Designing a minibinder against a sea cucumber jockey-like polymerase

The surface that the binder covers is built mostly of helices, with adjoining strands and loops, and mixes nonpolar side chains with charged ones. It belongs to the RNA-directed DNA polymerase from mobile element jockey-like of Stichopus japonicus, shown here as what may be a single domain.

Target sequence: MMKNRSLSFWKQSPTTKVQYRRFIHWGHSCPSYHSVKLLGVYLDETLNLKHHISMKARASALAMFNLKKIRKYLDKSTCLKIANAKIFSHMDYCNGLFINLPASTLHPLQRIQNYTAKIILGRSKYDSASAALKELHILPVNVRAEYKILLLVYKCIHNSAPAYLSELLEIKTPGRSTRSSKGILLKVPFTRRKCFAGRSFSVTGPRLWNALPVDTRNSKTIRTFKAALKTHLFKKSFL

The starting binder has 75 residues in three helices: SDDVREIARILRRIIQAIRRAYPGASPEQRAELRALLTQTLVSVAIIKDDSDDPDDQRALDEALRDYAATRRAAR

Every structure and every effect on binding described here is computed, not measured. Each mutant is made from the incumbent, the best design so far, and compared with it. Replacements are always in the binder, and target residues are marked as such.

1. Problem: What does D3Y+T38F do to the starting design? Solution: Predicted affinity falls sharply. Beforehand, D3 in helix 1 forms a salt bridge with target K56, and T38 in helix 2 rests against target L168. The mutant cannot be placed reliably, so it has no new contacts to inspect. Either the lost charge or the added aromatic bulk could be responsible. The starting design stays.

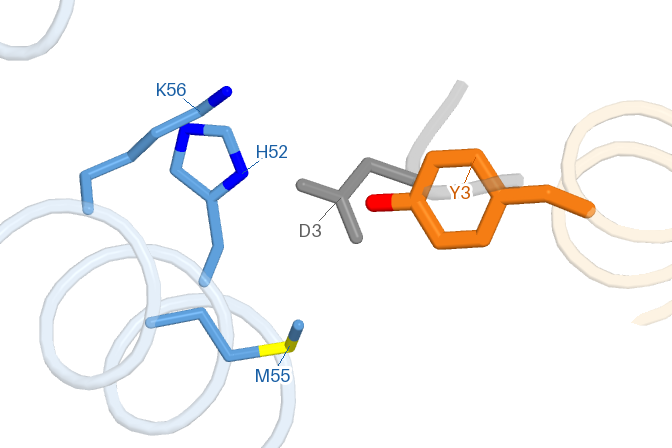
D3Y, laid onto the earlier pose near target H52, M55 and K56, with the old side chain gray, the new one orange and target residues blue. In every panel, a dashed line is a polar contact in that particular model; the discussion ignores those that don't recur across predictions.

2. Problem: How does A35L+A45Y fare, with both replacements in helix 2? Solution: It is predicted to improve binding and becomes the incumbent. A45 touches target Y164 and L165, whereas Y45, in a different binding pose, also reaches target L152 and P162. Position 35 gives up target A197 and only grazes target S200. The tyrosine ring plausibly covers a nonpolar patch that alanine is too small to span, though neither replacement is tested alone.

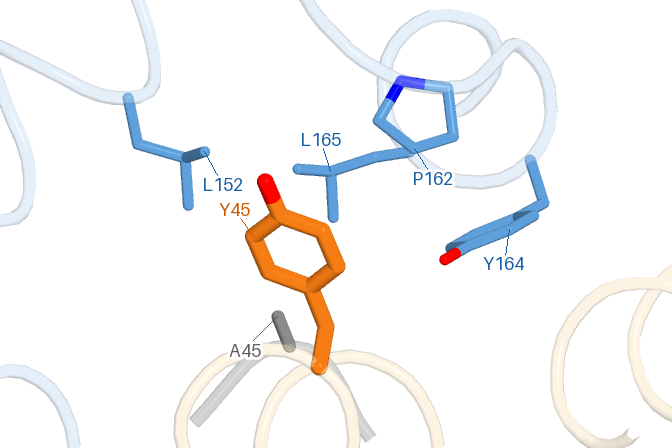
A45Y with target L152, P162, Y164 and L165, the old binder laid onto the new pose.

3. Problem: What follows from D3I+E6Y+L35V? Solution: The predicted effect is negative, and the incumbent stands. D3 now lies against target L38 and L39, hydrogen bonding to the latter's backbone, but I3 finds no lasting partner. Position 6 trades target L38 for faint contact with target V36 and K37. V35 does meet target F196 and A197, yet V4 and I7 leave target L39 as the binder moves. A loosened helix 1 may outweigh the gains.

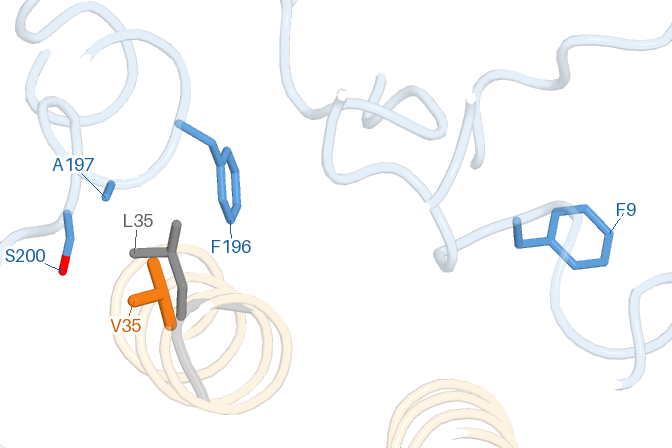
L35V with target F9, F196, A197 and S200.

4. Problem: Does Q29R+K48N+D56Q help or hurt? Solution: It is computed to be unfavorable and is dropped. Position 29 has no stable contact either way, position 48 loses a slight touch on target Y164, and position 56 still brushes target L39. These local changes explain little. The cost may lie in a shift that pulls D3 off target L38 and L39.

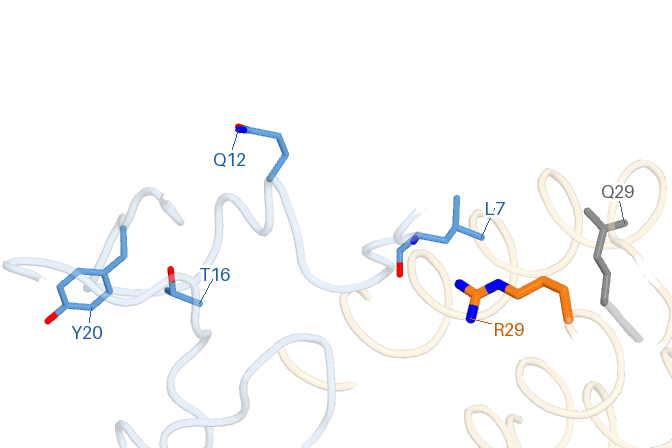
Q29R with target L7, Q12, T16 and Y20.

5. Problem: What happens with A21D+D50I? Solution: The pair is predicted to impair binding severely, so neither is kept. D50 in helix 2 sits against target Y93 and C94, hydrogen bonds to the latter's backbone and pairs with target K148. Isoleucine keeps the packing but cannot make those polar bonds, which is a likely cause. D21 merely skims target Q19, where alanine had no firm contact, but may share the blame.

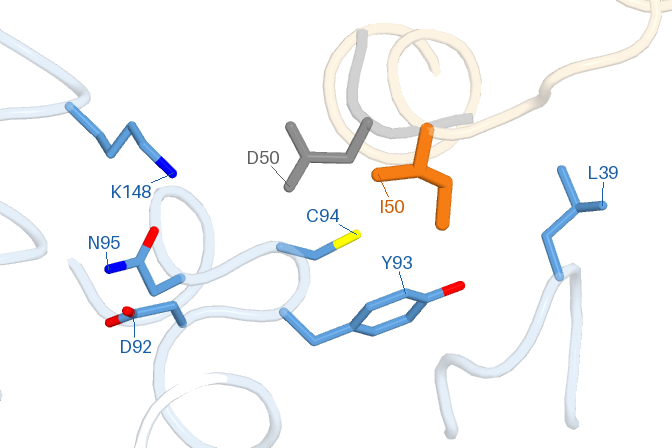
D50I with target L39, D92, Y93, C94, N95 and K148.

6. Problem: How does D3W+L36E+L64F compare? Solution: The predicted effect is strongly negative. In the incumbent, which stays, D3 contacts target L38 and L39, L36 meets target F9, and L64 in helix 3 leans on target Y164. No dependable pose emerges for the mutant. A charge at a nonpolar contact could be costly, as could the larger rings.

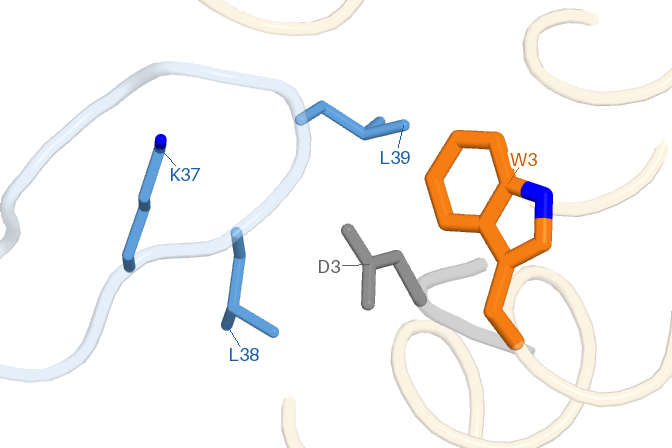
D3W, laid onto the earlier pose, with target K37, L38 and L39.

7. Problem: Where does L33M+S43E take predicted affinity? Solution: It falls steeply, and the mutant is discarded. Neither L33 nor M33 holds the target. S43 lightly touches target L47 and L97, while E43 presses on the latter. The binder shifts, moving D3 from target L38 and L39 to target H52. A carboxylate against leucine may pay for shedding water without gaining a partner.

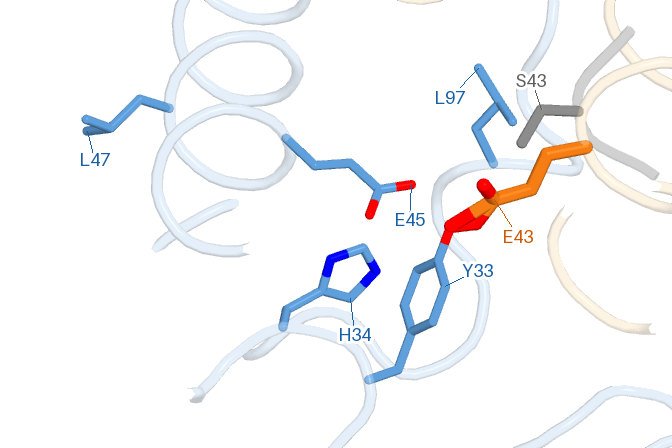
S43E with target Y33, H34, E45, L47 and L97.

8. Problem: What is the effect of A17S+Q29R+I46P? Solution: It is computed to be highly unfavorable, leaving the incumbent in place. A17 and Q29 have no persistent contacts, but I46 nestles against target C94, G96 and L97. The mutant's placement is too uncertain to read. Proline is the natural suspect, since it lacks the backbone amide hydrogen that a helix relies on and could distort helix 2.

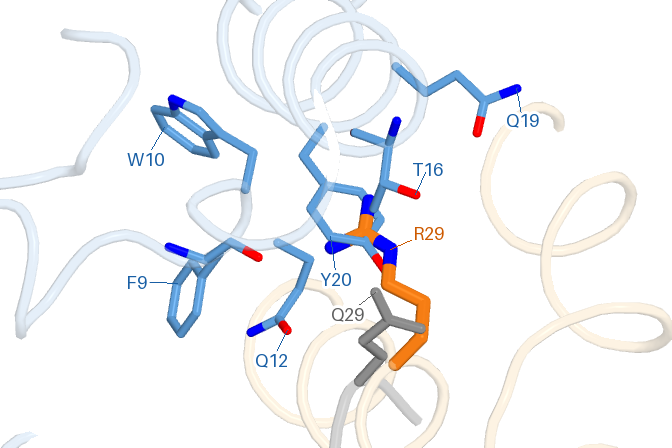
Q29R, laid onto the earlier pose, with target F9, W10, Q12, T16, Q19 and Y20.

9. Problem: What does I14R+L36I bring? Solution: Predicted affinity rises, and both replacements are carried forward. The pose adjusts, and position 36 moves from target F9 to target F196, another ring suited to a nonpolar side chain. I14 had no settled contact, while R14 grazes target F9, W10, W26 and E45. These modest changes do not show which replacement matters.

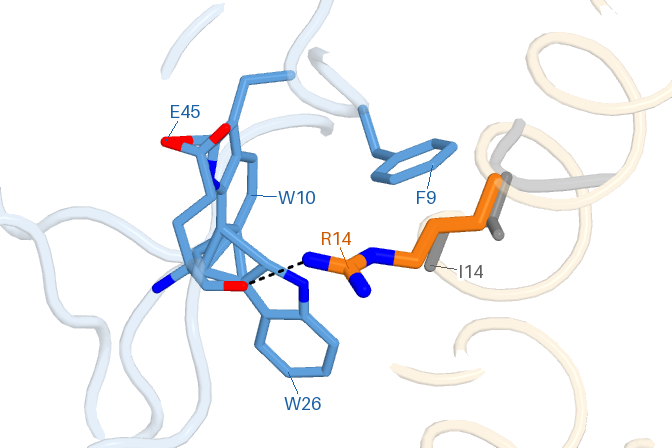
I14R with target F9, W10, W26 and E45, the old binder laid onto the new pose.

10. Problem: Does I10L+T38D+V44I help or hurt? Solution: The predicted effect is positive, making this the incumbent. D38 keeps threonine's contact with target L168 and adds a hydrogen bond to target S202, whose hydroxyl suits a carboxylate. Position 10 exchanges glancing contacts with target F23, W26 and L38 for packing against target L47 and N48. In the shifted pose, I7 and L11 also meet target L47, and D3 bonds to target H52. Position 44 remains unengaged. Both the new polar bonds and the reseating of helix 1 may contribute.

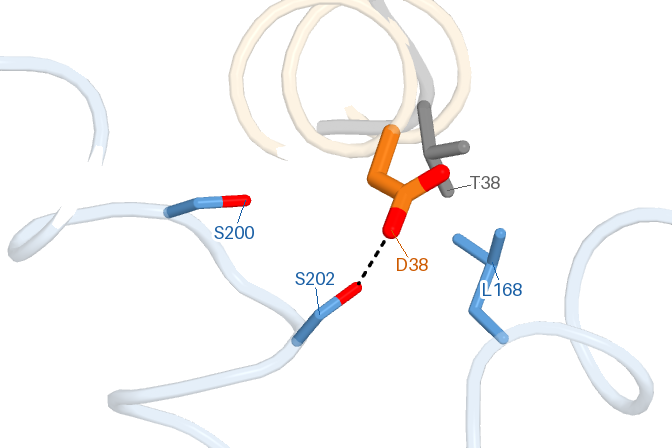
T38D with target L168, S200 and S202, the old binder laid onto the new pose.

11. Problem: How does A17L+E32L+I46L fare? Solution: Predicted affinity falls a long way, and the incumbent holds. E32 forms a salt bridge with target R193, which L32 forfeits while meeting target V36 and F196. Position 46 keeps target G96 but swaps target C94 and L97 for target K148 and L152. Position 17 moves from target V41 to target F9 and L43. The new nonpolar contacts apparently cannot offset the lost charge pair and altered fit.

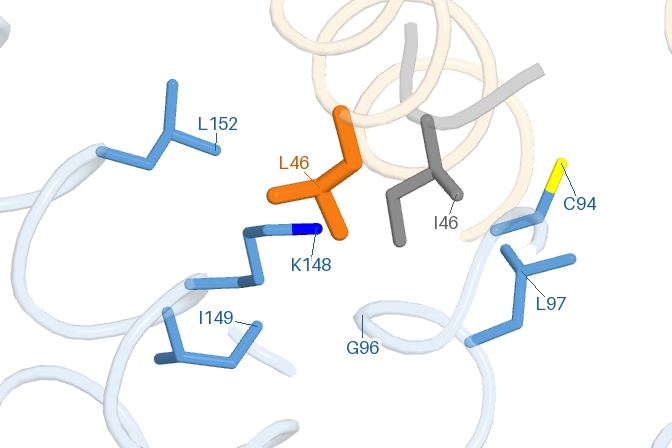
I46L with target C94, G96, L97, K148, I149 and L152.

12. Problem: What comes of R14K+E32K+L35E? Solution: It is predicted to impair binding and is set aside. R14 hydrogen bonds to the backbone of target D44 and lies along target L47 and F196, whereas K14 only brushes target L43, D44 and T46. K32 brings a positive charge close to target R193, probably repelling it. E35 touches target F196 and A197 but lacks leucine's contact with target V203 and its backbone bond to target S200. Any of these could matter.

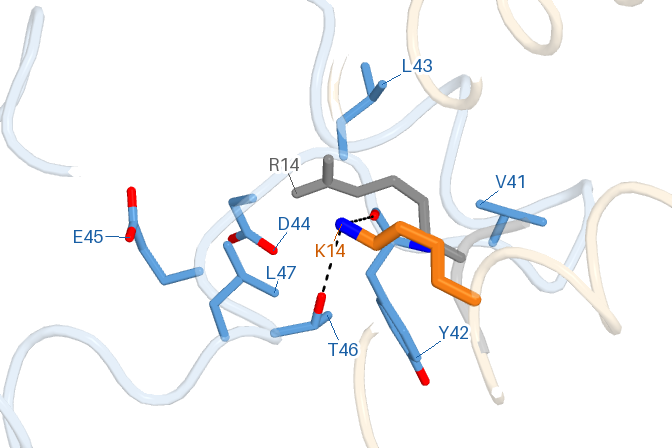
R14K with target V41, Y42, L43, D44, E45, T46 and L47.

13. Problem: How does the design respond to I7L+R14F+D38N? Solution: The mutant is computed to be very unfavorable and is not kept. F14 cannot donate arginine's hydrogen bond to target D44 and merely skims target F23. N38 retains target L168 but loses target S202, and position 7 leaves target L47 and H52 for target L38. The shift suggests that the lost polar bonds help to align the helices.

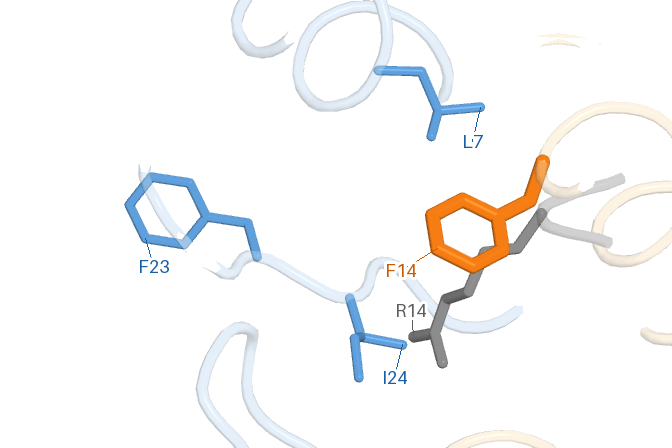
R14F with target L7, F23 and I24, the old binder laid onto the new pose.

14. Problem: What does R14K+E32R do? Solution: Predicted affinity falls, so the incumbent remains. K14 again misses the backbone bond to target D44, suggesting that positive charge alone is no substitute for arginine's reach and hydrogen bonding. R32 faces target R193 with like charge where E32 had a salt bridge. A new bridge from D49 to target K155 evidently does not compensate.

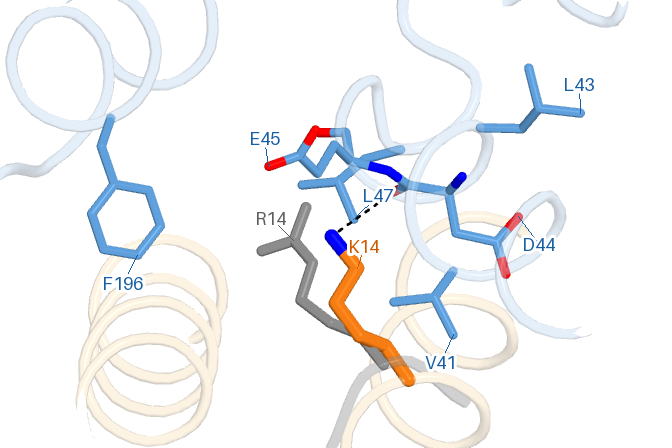
R14K with target V41, L43, D44, E45, L47 and F196.

15. Problem: What results from E32G+L33A+R71M? Solution: The predicted effect is large and negative, and the mutant is dropped. G32 loses target R193 and A197. Position 33 goes from packing against target L38 to grazing target L39. In helix 3, M71 gives up target Y164 and the salt bridge to target E167. The missing charge pairs are a plausible cause, and glycine may also loosen helix 2.

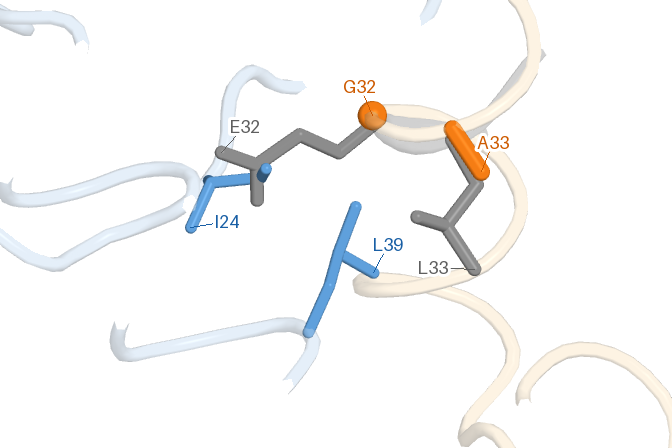
E32G+L33A with target I24 and L39, the old binder laid onto the new pose.

16. Problem: How does D50Y+Y67V compare? Solution: It is computed to be unfavorable and is not adopted. Y50 stays against target Y93 and C94 and hydrogen bonds to target K148 and the backbone of target D92. However, aspartate's salt bridge and its bond to the backbone of target C94 are gone, as with D50I, which points to a preference for the carboxylate. V67 also loses tyrosine's contact with target Y164, and I7 and L10 slip off target L47, so the cause may be shared.

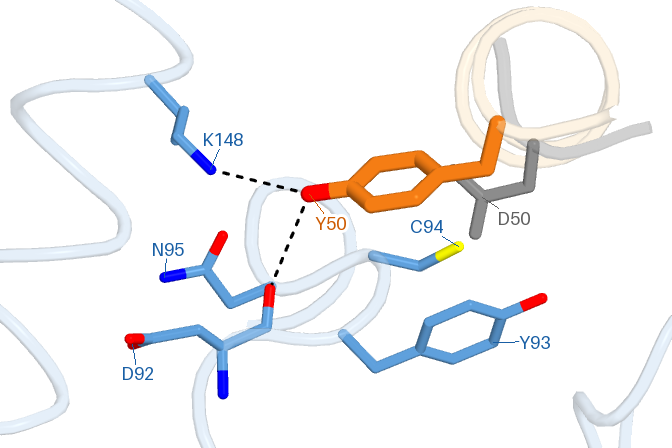
D50Y with target D92, Y93, C94, N95 and K148, the old binder laid onto the new pose.

The best design overall is mutant 10, which carries I10L+I14R+A35L+L36I+T38D+V44I+A45Y. It is predicted to bind far better than the start, with a confidently modelled interface.

Final sequence: SDDVREIARLLRRRIQAIRRAYPGASPEQRAELRLILDQTLVSIYIIKDDSDDPDDQRALDEALRDYAATRRAAR

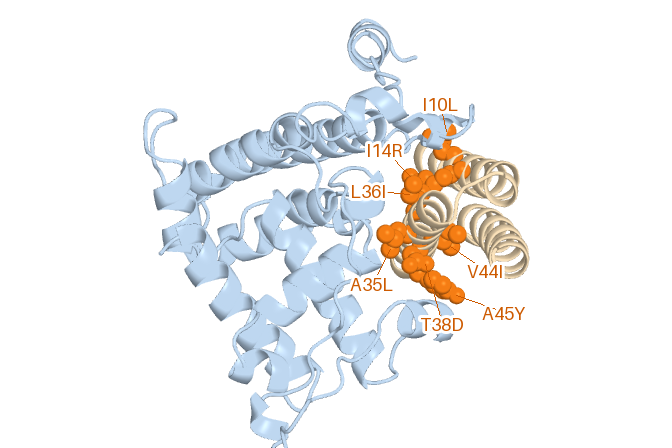
The final complex, with the target pale blue, the binder pale orange and side chains that differ from the start as orange spheres.

The predictions favor a binder whose helix 2 lays a nonpolar ridge across this target. L35 and I36 cover the region of target F196, A197 and V203, L41 meets target Y164, L165 and L168, and V42 meets target F201. An aromatic ring at position 45 reaches target P162 and L165, while I46 and I47 fit against target C94 and L97.

They also favor acidic side chains along that helix wherever the target offers a partner: E28 for target R192, E32 for target R193, D38 for target S202 and D50 for target K148. Helix 1 supplies aliphatic residues at positions 7, 10 and 11 around target L47, with D3 bonding to target H52 and R14 to the backbone of target D44. Helix 3 surrounds target Y164 with L64, Y67 and R71, the last also pairing with target E167.

The predictions argue against positive charge at position 32, acids at 35, 36 or 43, proline or glycine within helix 2, and giving up R14 or D50. Every mutant combines replacements, so these single-position preferences remain inferences.